Designing a minibinder against a MerR family DNA-binding protein

The target was a MerR family DNA-binding protein from Actinomycetes.

Target sequence: MKGRLRGWEEASGTTTKTIRYYEANALLPPAARTTGGYRDFPPEIIARLDFIRRGRTAGLRLTNIREVLDIRDAGRTPCQHVHSLLAERLANLDDQIGALQGLRATVSQLHENVAFDEPDTNDAGQVCRYL

Starting binder: QFLEFLYLPNKETGLDLITVWRKPSELKTEAGRQAFLDDFYRYLRERPGLSEEEAREVVEMAREDVDEALQ

Folding the sequences together gives this model.
Amino acid sequence: MKGRLRGWEEASGTTTKTIRYYEANALLPPAARTTGGYRDFPPEIIARLDFIRRGRTAGLRLTNIREVLDIRDAGRTPCQHVHSLLAERLANLDDQIGALQGLRATVSQLHENVAFDEPDTNDAGQVCRYL
Amino acid sequence: QFLEFLYLPNKETGLDLITVWRKPSELKTEAGRQAFLDDFYRYLRERPGLSEEEAREVVEMAREDVDEALQ
């Protein structure tokens, strides 16, 4: 507790550069107060930053995150839109898992070839005959 | 061009997130650093929920951050 509340900053990964980046992408509300060299943000900013971070960690684009926040800022419930975005992300992840499983099967077959052969049987000039 | 710092003066409520920026040239001397810390203390004390002790803790964090950033 004695530091600069580093627990929140470190856990969230939020820096001043992060704040500027989100402002440039229209993700933050207007500052509550601006006086030469200072800027205050409204109290709900912490939850907003956490939402943005979680959306980015899930692989959502900033434009998708902004759209969700715009729905909420307009007083509407964004949950159905978020659900659709996450469903699309899951489908993309499933495709990636399938591709990795195929690659793993290929590598497994190559490795099995090594297990049945004599080691160090490369022809001259080969890097490795098992690839 | 600016040094910029991030503070949450009341950690339990998260009432206000503050960014603070200064030119490095303003902080090159001890007098300039102390002038900044004095100004920041006054700025924090303008806030209606922030105690003298809380403001001093935030200013101490800022002093450490400035020292670290100028290394």
């Amino acid at each position: 507790m004695k530091g600069r509340l580093r627990g929140w900053e470190e856990a969230s990964g939020t820096t001043t550069k992060t704040i500027r980046y989100y402002e440039a992408n229209a993700l933050l509300p207007p500052a509550a107060r601006t006086t030469g060299g200072y800027r205050d943000f409204p109290p709900e900013i912490i939850a907003r930053l956490d939402f943005i971070r979680r959306g980015r960690t899930a692989g959502l684009r900033l434009t998708n995150i902004r759209e969700v926040l715009d729905i909420r800022d307009a007083g509407r419930t964004p949950c159905q839109h978020v659900h659709s975005l996450l469903a699309e992300r899951l489908a993309n992840l499933d495709d990636q898992i399938g591709a990795l499983q195929g690659l793993r099967a290929t590598v497994s077959q190559l490795h099995e070839n090594v297990a049945f052969d004599e080691p160090d049987t490369n022809d001259a000039g080969q890097v490795c005959r098992y690839l | 061009q600016f040094l910029e710092f991030l503070y949450l003066p009341n950690k339990e409520t998260g009432l206000d997130l503050i960014t603070v920026w200064r030119k490095p040239s303003e902080l090159k001397t001890e007098a300039g650093r102390q002038a900044f810390l004095d100004d920041f203390y006054r700025y924090l004390r303008e806030r209606p929920g922030l105690s003298e002790e809380e403001a001093r803790e935030v200013v101490e964090m800022a002093r450490e951050d400035v020292d670290e950033a100028l290394q």

All structures and effects described here were predicted by modelling, and none was tested experimentally.

In round 1, following Trp21 to Tyr, Tyr43 to Phe and Glu46 to Ser, the binder was predicted to bind less tightly than the starting design, which remained the template for further mutation. Loop residue Trp21 had rested on target Gly37 and Tyr38. In the binder's second helix, Tyr43 had hydrogen-bonded to target Asp40, and Glu46 had formed a salt bridge with target Arg33. Phenylalanine lacks the hydroxyl and serine the charge for those bonds, but the variant could not be placed reliably, leaving the cause uncertain.

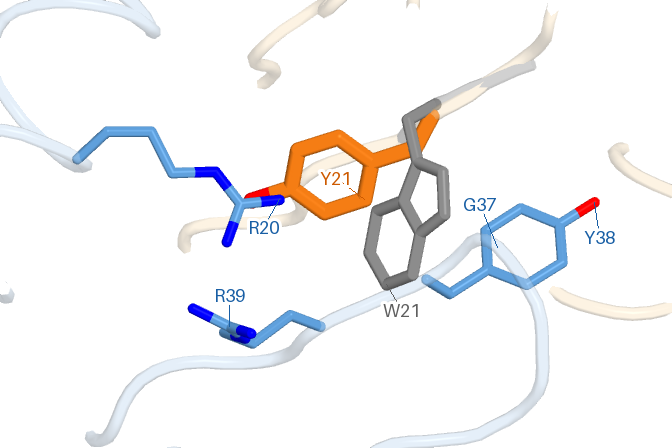
Trp21 to Tyr, overlaid on the earlier pose near target Gly37 and Tyr38, with the old side chain gray, the new one orange and target residues blue. These views use one predicted model apiece and draw its polar contacts as dashes; some don't hold up in repeat predictions, and the text doesn't count them.

In round 2, predicted binding after Leu8 to Lys, Asp16 to Leu and Met61 to Leu improved, and this variant became the template. Loop residue 8 kept target Ile46 and exchanged Leu5 for Trp8. In the second strand, Leu16 packed against target Asp40, where the former aspartate may have been repelled. In the third helix, residue 61 moved from target Arg4 to Lys2 and Leu5. The pose also shifted, with binder Leu15 replacing Leu17 as the backbone partner of target Phe41, so no single mutation could be credited.

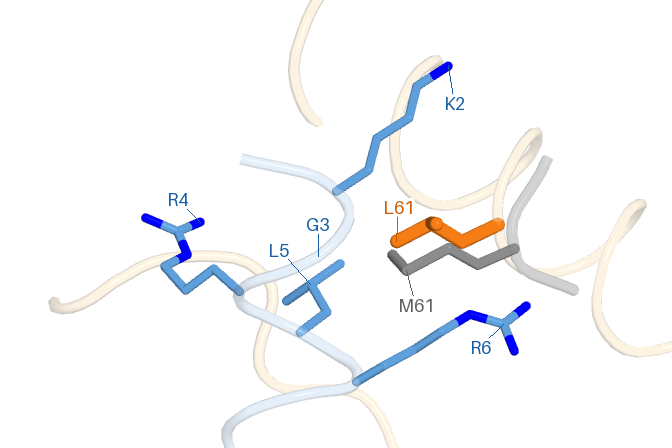
Met61 to Leu beside target Lys2, Arg4 and Leu5.

In round 3, Phe36 to Tyr, Leu61 to Glu and Glu68 to Asp gave a severely compromised predicted affinity, with no dependable docking. Helical residues Phe36 and Glu68 had made little or no target contact. A charge in place of Leu61, against the hydrophobic target Leu5, was a plausible culprit.

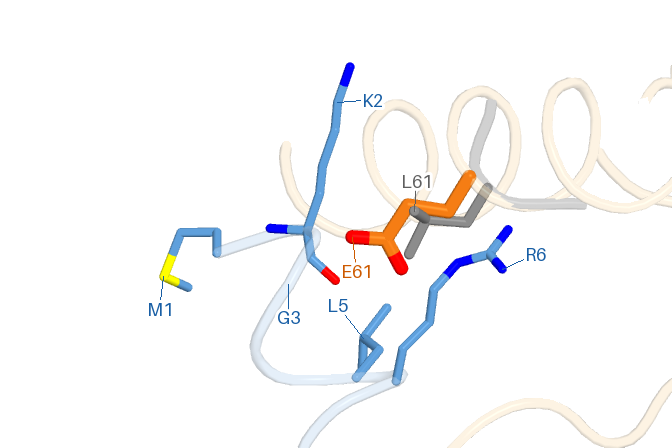
Leu61 to Glu, overlaid on the earlier pose near target Lys2 and Leu5.

In round 4, with Asn10 to Arg, Leu15 to Ser and Tyr43 to Phe, affinity was expected to hold roughly steady, and the template was kept. Loop residue 10 lost its faint contact with target Arg4. Ser15 gave up leucine's packing on target Trp8, Phe41 and Ile45, while Phe43 stayed on target Tyr38 but lost the hydrogen bond to Asp40. The binder shifted so that its Leu17 again paired with target Phe41, which may have compensated.

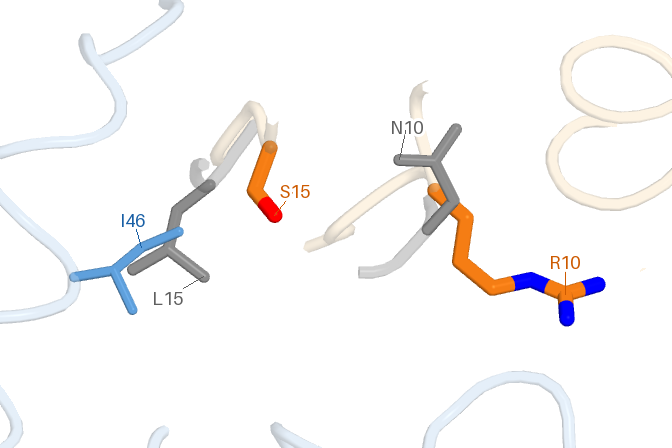
Leu15 to Ser and Asn10 to Arg, with the old binder overlaid on the new pose and target Ile46 shown.

In round 5, following Lys8 to Asn and Asp65 to Trp, the binder was predicted to bind far less tightly and was set aside. Asparagine lacks the long aliphatic stem that probably let Lys8 pack on target Trp8 and Ile46. Tryptophan could not keep the salt bridge from Asp65, in the third helix, to target Arg6. Either loss might explain why no convincing complex emerged.

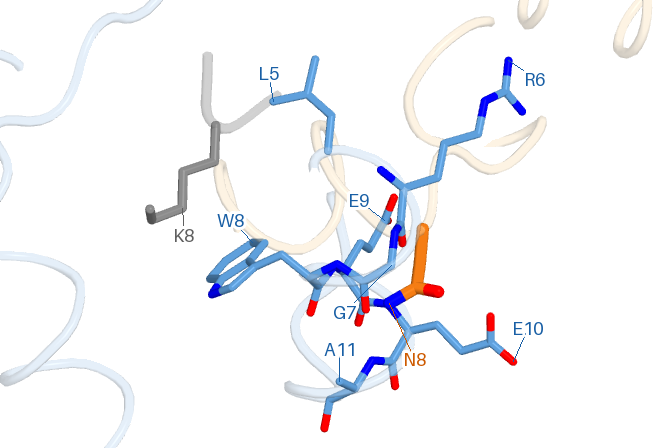
Lys8 to Asn, overlaid on the earlier pose near target Trp8.

In round 6, modelled binding after Leu6 to Glu, Leu15 to Ser and Trp21 to Phe deteriorated sharply, leaving the pose unresolved. Leu6, in the first strand, had packed on target Thr14, Thr15 and Ile19, a surface probably ill suited to a carboxylate. Trp21 had only grazed target Gly37. Ser15 had been tolerated in round 4, but losing both leucines may have removed too much hydrophobic contact.

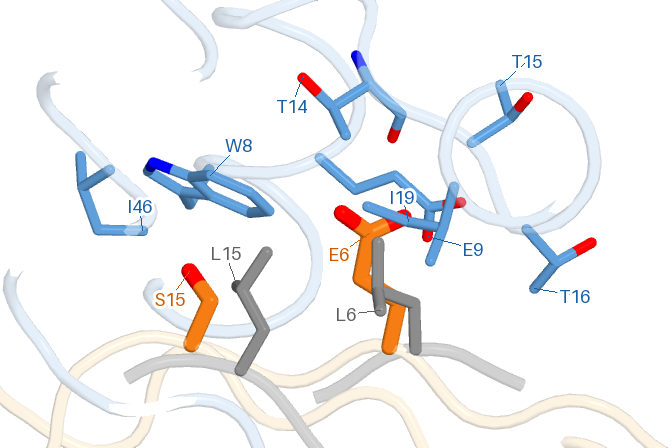
Leu6 to Glu and Leu15 to Ser, overlaid on the earlier pose near target Thr14, Ile19 and Ile46.

In round 7, Glu4 to Asp, Leu6 to Thr and Leu61 to Met gave a much lower computed affinity and no trustworthy pose. Glu4, in the first strand, had formed a salt bridge with target Arg20. Aspartate might have fallen short of it, and threonine offered less nonpolar surface for target Ile19. The part played by restoring Met61 could not be separated.

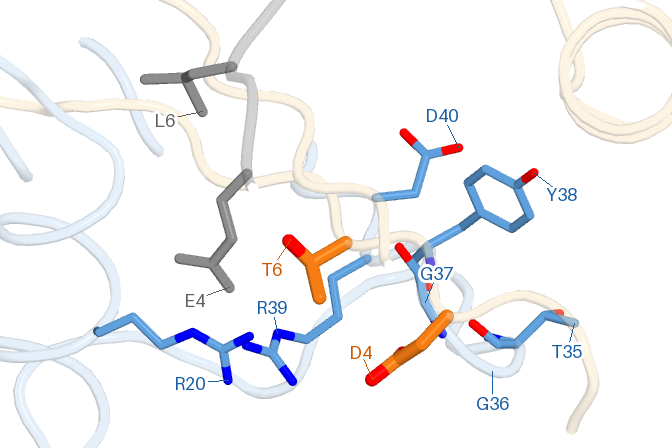
Leu6 to Thr and Glu4 to Asp, overlaid on the earlier pose with target Arg20 and Arg39 shown.

In round 8, with Phe5 to Ile, Asp39 to Glu and Glu46 to Ala, affinity was expected to fall steeply. Asp39, in the second helix, had hydrogen-bonded to target Tyr38, and a longer side chain may have misplaced the carboxylate. Phe5, in the first strand, had only brushed target Thr16, and Glu46 no longer had a steady partner. These modest contacts did not readily explain the failure to dock.

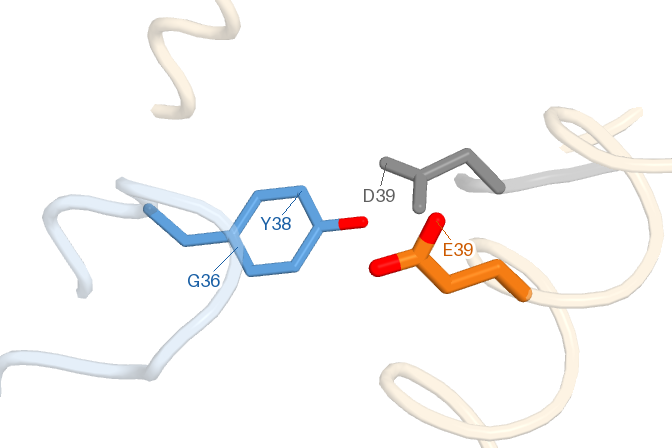
Asp39 to Glu near target Gly36 and Tyr38.

In round 9, following Trp21 to Asn and Asp65 to Glu, the binder was predicted to bind less tightly, so the template stood. Asn21 lay loosely beside target Gly36 and Gly37, and Glu65 preserved the salt bridge to target Arg6. Elsewhere, binder Leu15 lost its packing on target Phe41 and Tyr7 gained contact with target Leu5. The contacts offered no clear cause.

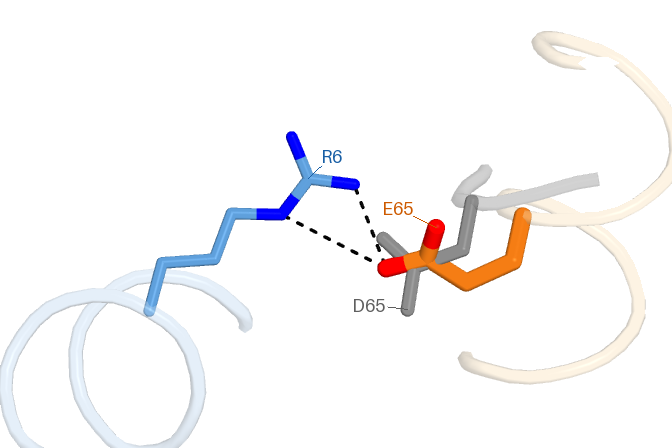
Asp65 to Glu beside target Arg6.

In round 10, predicted binding after Leu15 to Asn, Asp39 to Ser and Leu61 to Tyr deteriorated greatly, and no reliable complex was found. The mutations put a polar amide against the hydrophobic target Phe41, Ile45 and Ile46, shortened a hydrogen-bond partner of target Tyr38, and added bulk beside target Leu5. Any of these could have contributed.

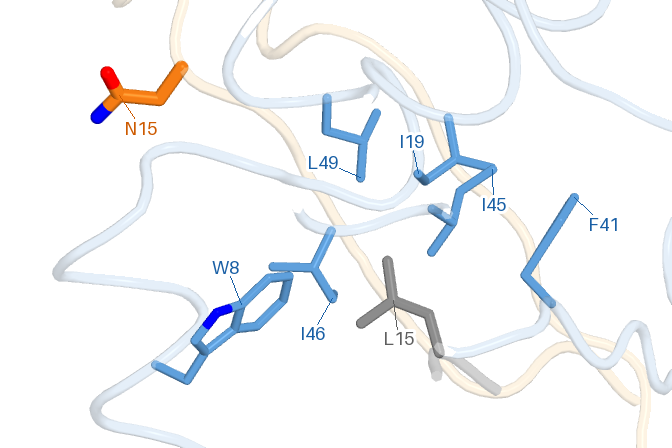
Leu15 to Asn, overlaid on the earlier pose near target Phe41, Ile45 and Ile46.

In round 11, Leu17 to Phe and Arg47 to Tyr gave an improved predicted affinity, and both were carried into a new template. Phe17, in the second strand, kept leucine's contacts with target Thr16 and Arg39, including the backbone bond to Arg39, and also reached Ile19 and Arg20. Its larger ring probably covered this surface better. Loop residue 47 traded a salt bridge with target Asp40 for a hydrogen bond. The pair prevailed although binder Thr19, Asp39 and Tyr43 lost hydrogen bonds to the target.

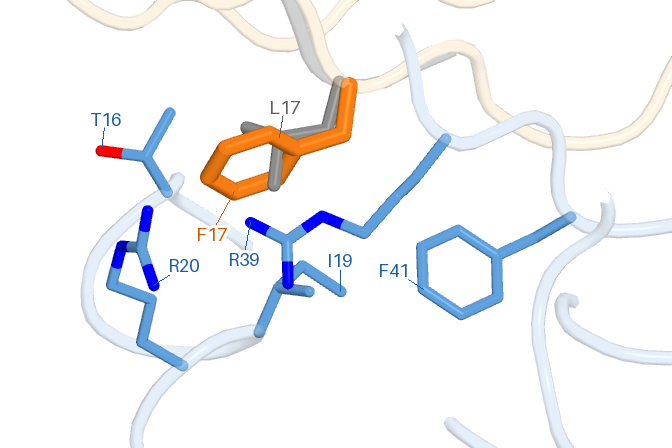
Leu17 to Phe among target Thr16, Ile19, Arg20 and Arg39.

In round 12, with Lys8 to Leu, Phe17 to Leu and Leu61 to Met, affinity was expected to drop markedly, and the pose became uncertain. All three restored starting residues. They removed the lysine lying on target Trp8, the ring reaching target Ile19 and Arg20, and the leucine against target Lys2, Leu5 and Arg6.

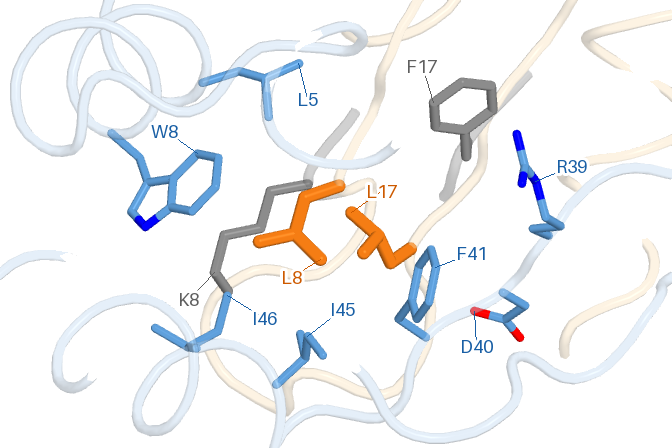
Phe17 to Leu and Lys8 to Leu, overlaid on the earlier pose near target Trp8, Arg39 and Ile46.

In round 13, following Leu16 to His, Glu54 to Asp and Leu61 to Asn, the binder was predicted to bind much more weakly, without a settled position. Glu54, in the third helix, had scarcely reached target Arg4. The likelier cause was the polar replacement of the leucines that had packed on target Asp40 and Leu5.

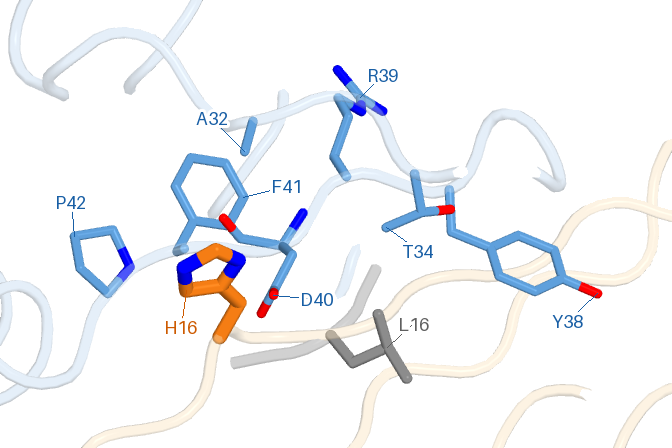
Leu16 to His, overlaid on the earlier pose near target Tyr38 and Asp40.

In round 14, modelled binding after Phe17 to Trp, Glu54 to Asp and Glu60 to Asp deteriorated severely, with no credible docking. Tryptophan may have been too large for the space by target Ile19 and Arg20. The two glutamates had made little or no target contact, but aspartate favors helices less and could have weakened the third helix.

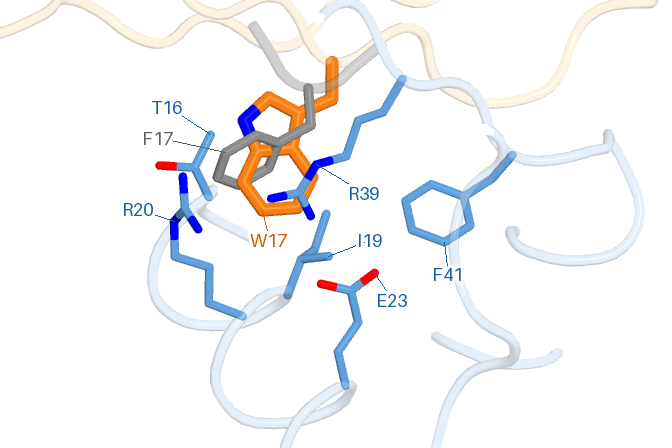
Phe17 to Trp among target Thr16, Ile19, Arg20 and Arg39.

In round 15, Lys8 to Leu and Phe17 to Leu gave a heavily compromised predicted affinity and again no firm pose. Leu61 was retained, so its replacement had not been necessary for the loss in round 12. The result suggested that Lys8 on target Trp8, Phe17 on target Ile19 and Arg20, or both, helped anchor the template.

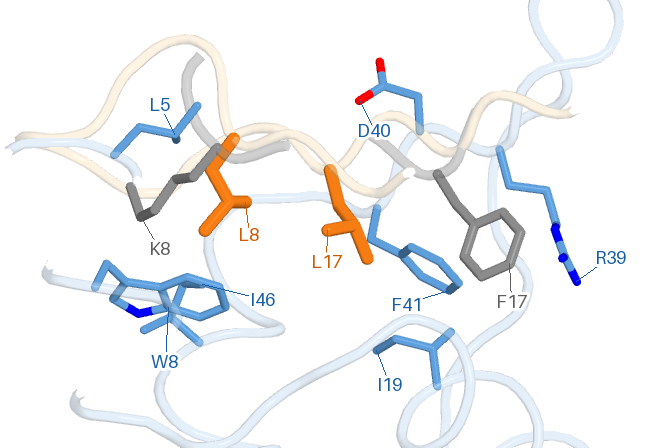
Phe17 to Leu and Lys8 to Leu, overlaid on the earlier pose near target Trp8, Ile19 and Ile46.

In round 16, with Gln1 to Asn, Ile18 to Val and Glu54 to Arg, affinity was expected to rise, and the variant became the template. Terminal residue 1 still had no steady contact, Val18 in the second strand packed on target Tyr38 as isoleucine had, and Arg54 only skimmed target Gly7 and Trp8. The gain was probably indirect. Binder Leu6 acquired a backbone bond to target Arg6 and packing on Leu5, and binder Tyr7 settled against that arginine, although Leu15 lost contact with target Trp8 and Phe41 side chains.

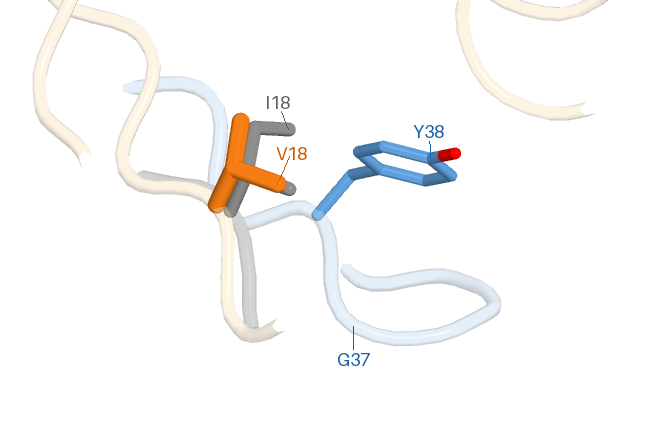
Ile18 to Val beside target Gly37 and Tyr38.

This last template, combining rounds 2, 11 and 16, was the best design. It had a confidently modelled interface and was predicted to bind far better than the starting binder.

Final binder: NFLEFLYKPNKETGLLFVTVWRKPSELKTEAGRQAFLDDFYRYLREYPGLSEERAREVVELAREDVDEALQ

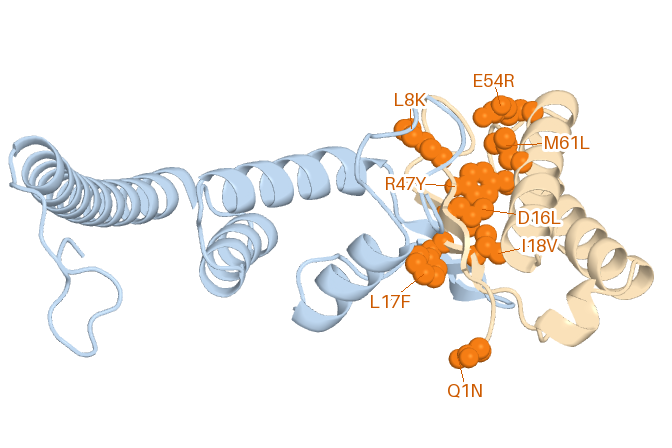
The final complex, with the target pale blue, the binder pale orange and side chains that differ from the start as orange spheres.

Overall, the predictions favored a binder whose Leu15, Phe17 and Thr19 made backbone bonds to target Phe41, Arg39 and Gly37, while Leu6 and Lys8 bonded to the backbone at target Arg6 and Trp8. The preferred side chains were leucine at 6 and 15 for target Ile19, Ile45 and Ile46, leucine at 16 and 61, lysine at 8 along target Trp8, and phenylalanine at 17 against target Ile19 and Arg20. Binder Val18, Phe40 and Tyr43 packed around target Tyr38, and Tyr47 hydrogen-bonded to target Asp40. Acidic residues suited the target's arginines, with Glu4 meeting Arg20, and Glu64 and Asp65 meeting Arg6.

The predictions generally disfavored polar replacements for those leucines, shorter residues at 4 and 8, tryptophan at 17 and loss of the acid at 65. Because the mutations came in groups, these preferences remained inferences about individual positions.